User: The target is a MarR family transcriptional regulator from Vibrionaceae, possibly a single domain of it: MISGTKIKTFTDNIMAFRELVHDEIHPMQMVAFLEVMSTLPLTVSANHLCERFGISQASASRHCRVLTDRAGPNRKGYDICCWVYEPSDHRTKYLELTEKGRDLVEILNKRFK

The starting binder is a nanobody: QVQLVESGGGLVQAGGSLRLSCAASGYTSSIYFMGWYRQAPGKERELVAGINLIVGMTYYADSVKGRFTISRDNAKNTVYLQMNSLKPEDTAVYYCAAATWSPPPKYYWGQGTQVTVSS

Co-folded model of the target and the binder:
């Protein structure tokens, strides 16, 4: 028997991302944001998403960019994450939460219960 | 802004146990990560265990998996490191660390507590 409560919870969580971030937010962008909020600092890179979720490097890089303030040369992103460089290796960069991203986490925390 | 105070270090025989505590004070509402790092003489500081305070997920270095457990007391802004089956290789100064929300994350460090494991 399929649980109606679990289905409603899943639907509500998806709709929260659409309402709070963007109505065209991609499922992998939701996954990437959830990964950033739930892991250690300086962990989520495009390569991390590739390895953990089995997506291409190009796809991972594109989804990461959309979460930042600049999705491409002339496209704004959602500005819920920002790039932070590895202290010992200035070439490796990771997603971290912006102030907007932190506000989103607080709202999601109230809803995902 | 954020102050971290470690306690619980000491001298113990191999195979023994210790429990470290780290209490956070100051602007603690912005802390989303706490963890334990260690540094042995002549070596670089390494992450031992960490906890994401948003969701409660924990992370461990391979060298301590199954022996060390990180936990938290939500009411007191305190994290603990339970260290079981201690080995001489675990001898180090153990530092508590915290990360805050600011972009980029700002890190705070405790003064450290010595753990010495004799054979």
């Amino acid at each position: 028997m399929i649980s109606g409560t679990k289905i409603k919870t899943f639907t509500d969580n998806i709709m929260a991302f659409r309402e709070l971030v963007h109505d065209e937010i991609h499922p992998m962008q939701m996954v990437a944001f959830l990964e950033v909020m739930s892991t250690l600092p300086l962990t989520v890179s495009a390569n991390h998403l590739c390895e953990r979720f089995g997506i291409s490097q190009a796809s991972a890089s594109r989804h990461c960019r959309v979460l930042t303030d600049r999705a491409g040369p002339n496209r704004k992103g959602y500005d819920i994450c920002c790039w932070v460089y590895e202290p010992s290796d200035h070439r490796t960069k990771y997603l971290e939460l912006t102030e907007k991203g932190r506000d989103l986490v607080e709202i999601l925390n109230k809803r995902f219960k | 802004q954020v102050q971290l105070v470690e306690s619980g270090g000491g001298l113990v025989q191999a195979g023994g146990s210790l429990r470290l505590s780290c209490a956070a004070s100051g602007y603690t509402s912005s802390i989303y990560f706490m963890g334990w790092y260690r540094q042995a003489p002549g070596k670089e500081r390494e992450l031992v265990a960490g906890i994401n305070l948003i969701v409660g997920m924990t992370y461990y270095a391979d060298s301590v998996k199954g022996r060390f457990t990180i936990s938290r007391d939500n009411a007191k802004n305190t994290v603990y490191l339970q260290m079981n089956s201690l080995k001489p290789e675990d001898t180090a100064v153990y530092y508590c660390a915290a990360a805050t929300w600011s972009p980029p994350p700002k890190y705070y460090w405790g003064q450290g507590t010595q753990v010495t494991v004799s054979s």

How does it sit?

Model: Every structure and outcome here is computed, and none is measured. Residues are numbered sequentially along each chain. The nanobody centres on target M37 to P41, where a helix runs into a loop. In CDR1, Y32 and F33 rest on target P41, and Y32 hydrogen-bonds to target E96. In CDR2, N52 and Y59 hydrogen-bond to the backbone around target S38. In CDR3, W101 lies against target L97 and R102. Each variant is compared with the template, the best design so far.

User: What does F33L+G50R+I54T do?

Model: It is predicted to diminish binding. In the template, F33 covers target L40 and P41, I54 meets target M37 and V105, and G50 has no steady contact. The variant cannot be placed reliably. Shrinking two hydrophobic side chains may hurt, as may adding a bulky charge.

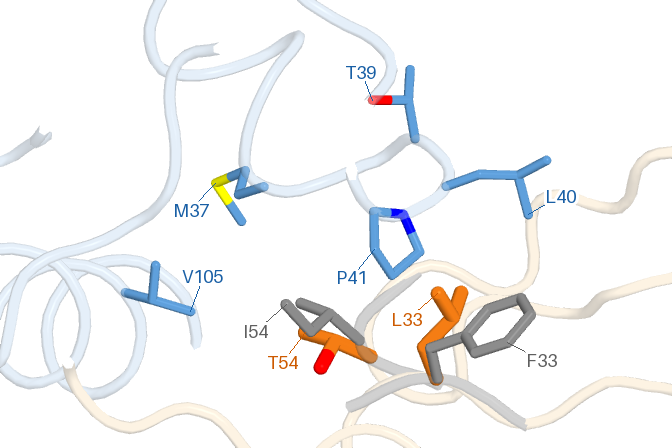
F33L and I54T, overlaid on the earlier pose near target M37, L40 and P41, with old side chains gray, new ones orange and target residues blue. Here and below, any dashes link polar atoms that lie close in one sampled model; only those that persist from model to model count as bonds in the text.

User: And Y107F, in CDR3?

Model: Predicted binding is improved. The ring lies against target P41 with or without its hydroxyl, while I54 loses touch with target V105. A purely nonpolar ring may suit the proline better, though the contacts show no clear cause. This becomes the template.

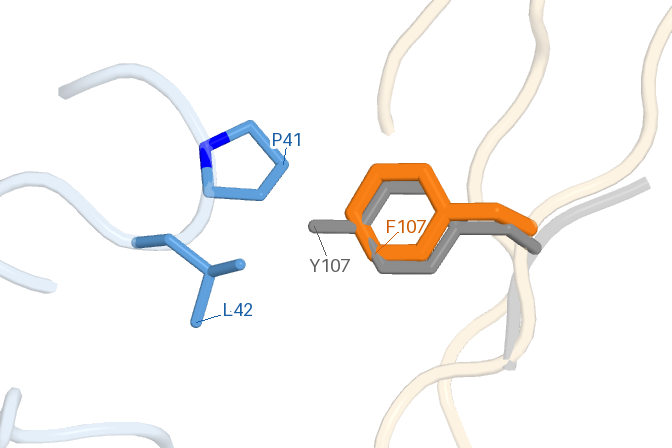
Y107F beside target P41 and L42.

User: What about Y32S+F33N+Y59S?

Model: This variant is far less likely to bind, by the model, and has no dependable pose. Three rings that cover target L40 and P41 give way to small polar groups, which probably leaves that hydrophobic patch poorly covered.

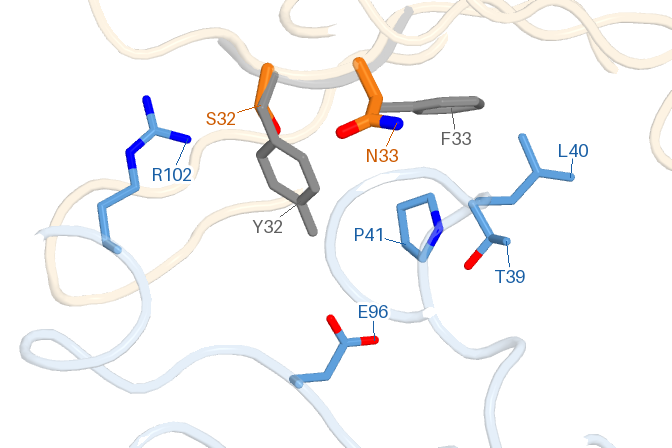
F33N and Y32S, overlaid on the earlier pose near target L40, P41 and E96.

User: How does Y32I+Y59F+P105N fare?

Model: Predicted binding is sharply reduced. The template sets Y32 against target P41, Y59 against target L40 and P105 against target E96, whereas the variant's placement is uncertain. Losing a ring, a hydroxyl or proline's stiffening of CDR3 could each contribute.

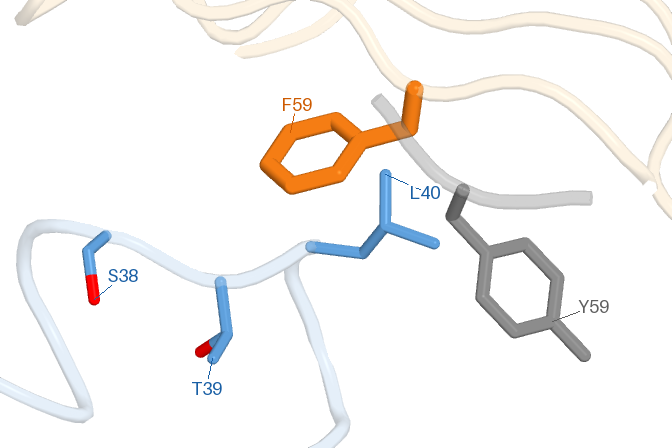
Y59F near target S38, T39 and L40.

User: What happens with Y32F+I54S+M57R?

Model: The model makes it less likely to bind, with no trustworthy pose. F32 keeps the kind of ring that meets target P41, but S54 offers less surface to target M37 than isoleucine, and R57 adds charge where methionine only grazes target S38. Their effects cannot be separated.

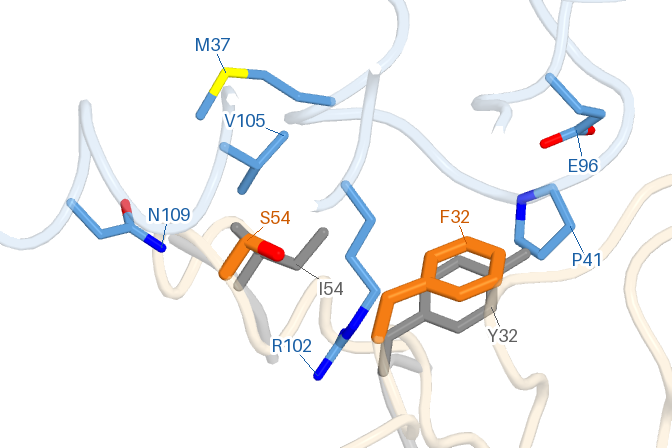
I54S and Y32F near target M37, P41 and E96.

User: And Y32D alone?

Model: It is predicted to diminish binding greatly. A short carboxylate replaces the ring on target P41, and no clear pose remains. This template apparently depends on the tyrosine's packing.

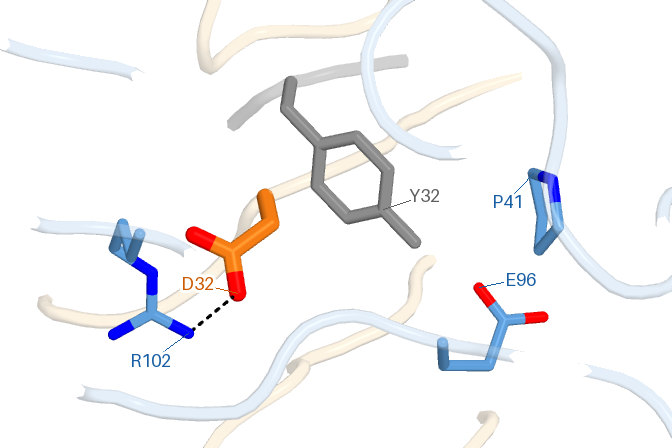
Y32D near target P41, E96 and R102.

User: What does N52Y+I54D+A99F do?

Model: Predicted binding is heavily reduced, and the position of the nanobody becomes uncertain. Tyrosine is unlikely to reproduce the hydrogen bonds from N52 to the backbone of target M37, S38 and T39. D54 also brings charge to target M37, and F99 may crowd target P41, which alanine just brushes.

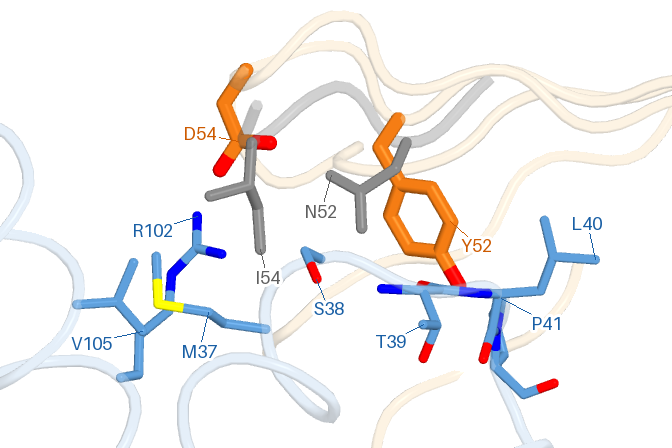
N52Y and I54D, overlaid on the earlier pose near target M37, S38 and T39.

User: How about Y32D+G50Y+M57N?

Model: This variant is far more likely to bind, by the model. The pose shifts, and D32 forms a salt bridge with target R102 in place of tyrosine's contact with P41. Y50 reaches target L40, which glycine does not, and N57 rests on target S38 and hydrogen-bonds to its backbone.

F33 gains contact with target S38 and T39, and the I54 backbone bonds to target N109. N52 and V55 give up packing on target S38, and N52 loses its bond to target T39. Since Y32D alone does badly, the gain seems to need Y50, N57 or both. All three pass into the template.

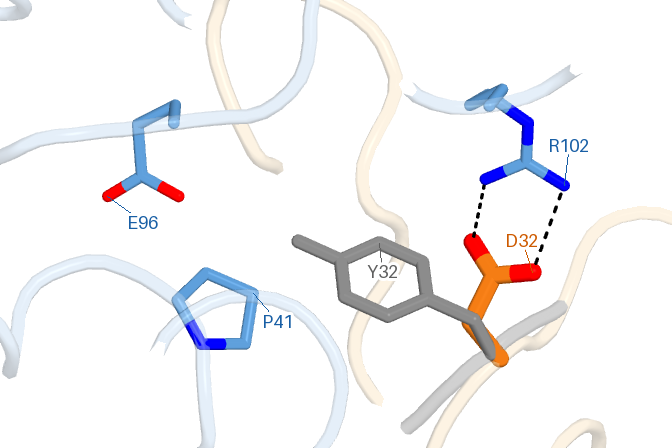
Y32D with target P41, E96 and R102.

User: What about N52E?

Model: It is predicted to diminish binding severely, leaving no reliable pose. N52 hydrogen-bonds to the backbone of target M37. Backbone carbonyls at a helix end favor a donor, so a longer, negative side chain that cannot donate is probably a poor match.

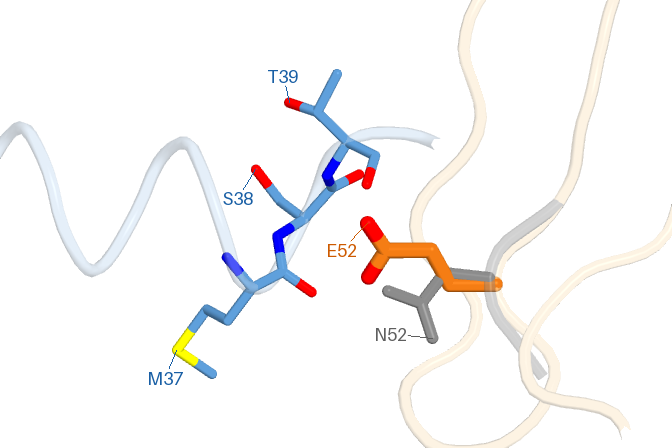
N52E, overlaid on the earlier pose near target M37, S38 and T39.

User: And F33Y+N57D?

Model: Predicted binding is greatly reduced, and the variant cannot be placed with confidence. F33 fits along target S38 to P41, perhaps with no room for a hydroxyl. D57 lacks the amide with which N57 likely donates to the target S38 backbone. Either substitution could be responsible.

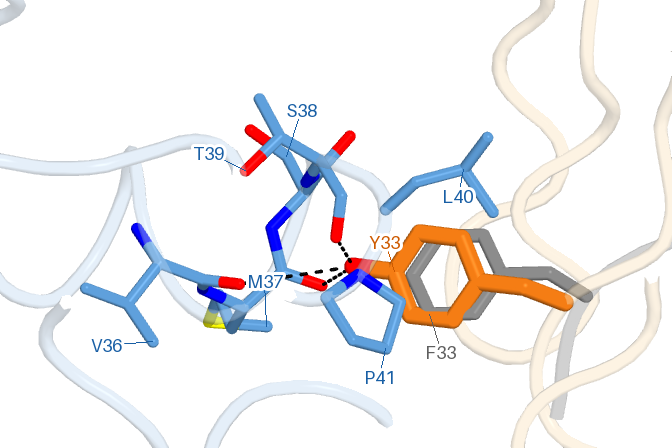
F33Y beside target S38, T39, L40 and P41.

User: How does D32L+Y50G+V55K fare?

Model: By the model, it is much less likely to bind, and it has no settled pose. It removes the acid paired with target R102 and the ring on target L40. It also puts a charge where V55 skims target M37, V105 and N109. Any of these might unseat it.

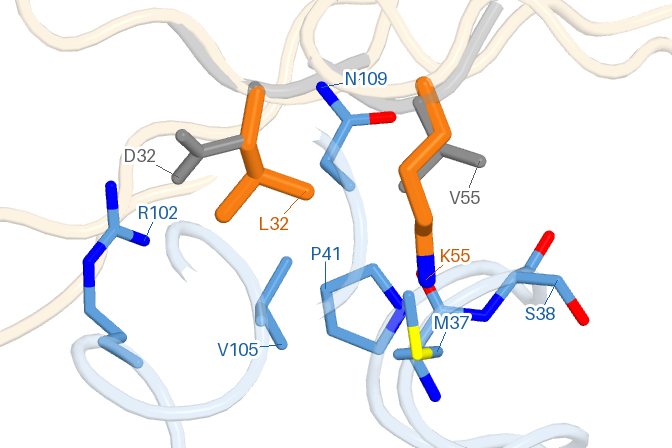
V55K and D32L, overlaid on the earlier pose near target M37, R102 and N109.

User: What happens with D32Y+V55I?

Model: Predicted binding is reduced. Y32 returns to target P41 at the expense of the salt bridge with R102, and I55 makes fuller contact than valine, lying on target M37 and S38. However, N57 stops packing against target S38, and W101 leaves target M37. The new contacts apparently fail to offset the losses.

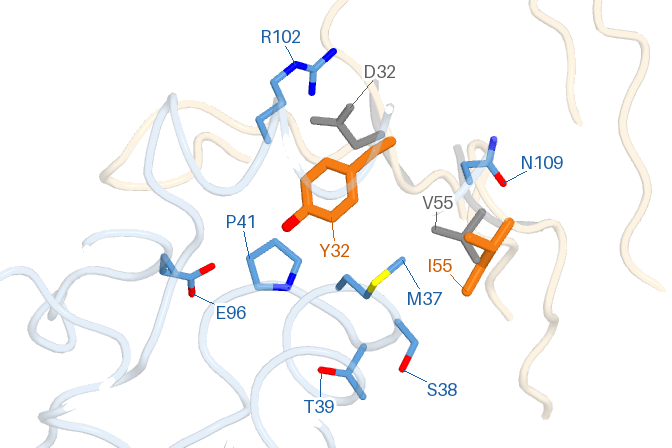
V55I and D32Y near target M37, S38, P41 and R102.

User: What does I54E+P103L do?

Model: It is predicted to boost binding. P103 only grazes target L97, whereas L103 reaches C82 on a target strand. Position 54 keeps its bond to target N109, which uses the binder's backbone and so can survive a side-chain swap. The added hydrophobic contact is a plausible cause, but neither substitution is tested alone. Both join the template.

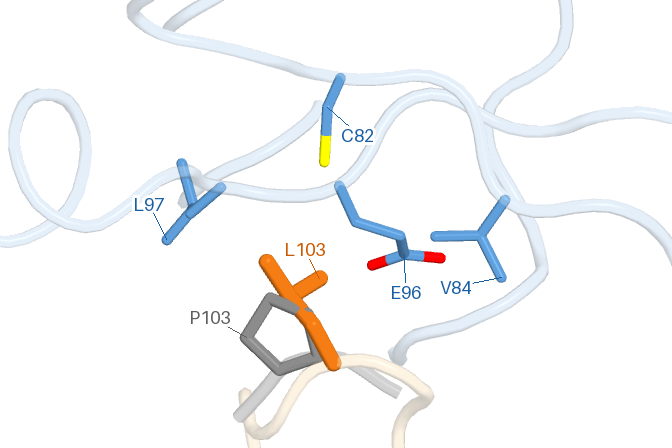
P103L near target C82, V84, E96 and L97.

User: And Y50F+E54D?

Model: Predicted binding is sharply reduced. In this template, Y50 both touches target L40 and hydrogen-bonds to the target S38 backbone. F50 lies on target T39 and L40 but loses that bond. D54 retains the backbone link to target N109, and L103 gains contact with target E96. The missing hydroxyl is the likelier cause, though the shorter acid may contribute.

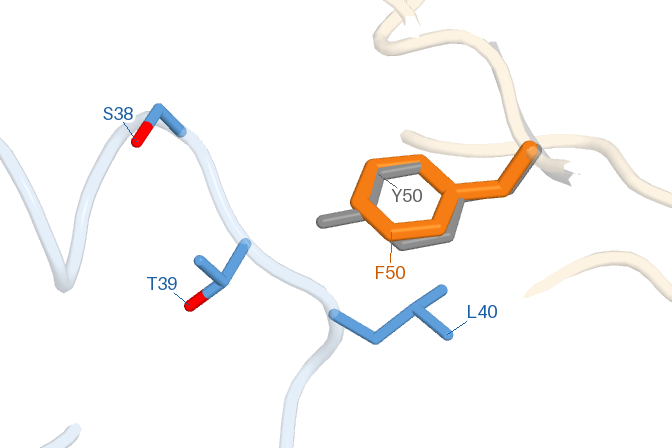
Y50F beside target S38, T39 and L40.

User: How about D32Y+Y50R?

Model: The variant is far less likely to bind, by the model, and lacks a convincing pose. D32 has no steady contact in the current template, so suspicion falls more on Y50R. A flexible, charged arginine probably cannot match tyrosine's hold on target S38 and L40.

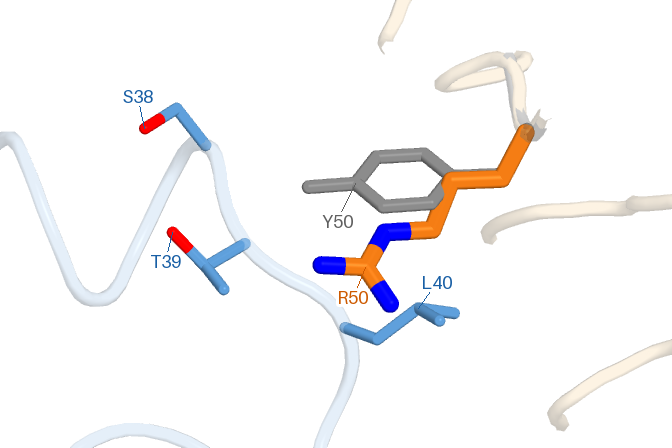
Y50R, overlaid on the earlier pose near target S38, T39 and L40.

User: What about Y50L+L103Y+P104A?

Model: It is predicted to diminish binding greatly, again without a dependable pose. L50 has no hydroxyl for the target S38 backbone, and Y103 may be too bulky where leucine meets target C82. P104 only brushes target V84, but alanine could loosen CDR3. The individual effects are unresolved.

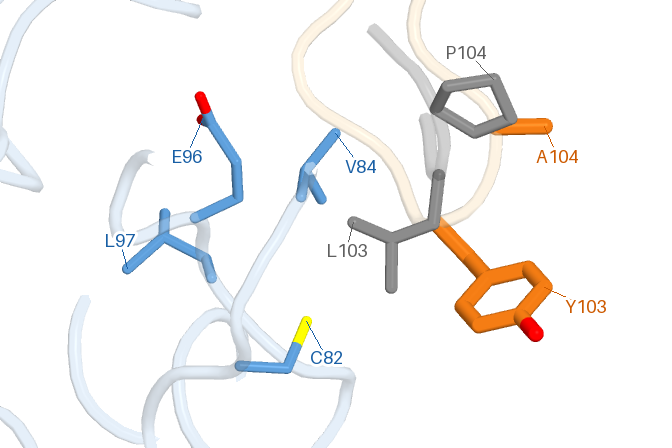
L103Y and P104A, overlaid on the earlier pose near target C82, V84 and L97.

User: Which design is best overall?

Model: It carries Y32D+G50Y+I54E+M57N+P103L+Y107F. Its interface is modelled with confidence, and it is predicted to be far more likely to bind than the starting design.

Its sequence is: QVQLVESGGGLVQAGGSLRLSCAASGYTSSIDFMGWYRQAPGKERELVAYINLEVGNTYYADSVKGRFTISRDNAKNTVYLQMNSLKPEDTAVYYCAAATWSLPPKFYWGQGTQVTVSS

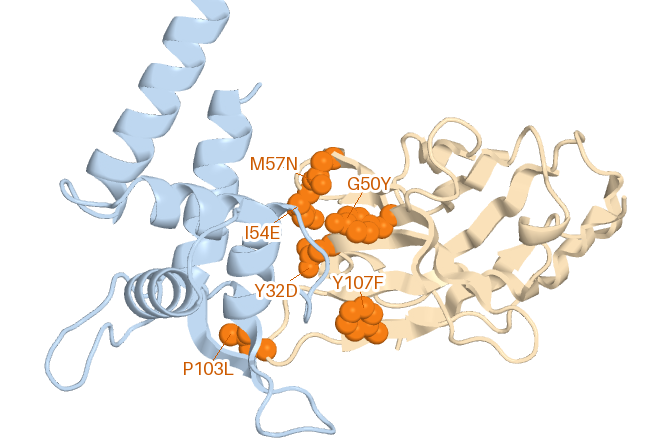
The whole final complex, with the target pale blue, the binder pale orange and side chains that differ from the start as orange spheres.

User: What does this target want from a binder?

Model: The predictions favor nonpolar cover for the target's L40, P41 and L42 loop, supplied by binder F33, A99, P105, F107 and framework L47. They also favor neutral hydrogen-bond donors for the backbone at the neighboring helix end: binder N52 for target M37, and binder Y50 and N57 for target S38. Tyrosine at 50 serves both needs, since its ring also covers target L40.

Around this core, the large ring of binder W101 spans target M37, L97, R102 and V105, binder L103 offers an aliphatic side chain to target C82, and the backbone of binder E54 bonds to target N109. Aspartate at binder 32 is favored only alongside other substitutions, and its salt bridge does not persist.

The predictions argue against an acid at binder 52. Less firmly, because the substitutions come in groups, they argue against replacing F33, putting an acid at 57, or exchanging Y50 for a side chain that lacks its ring or its hydroxyl.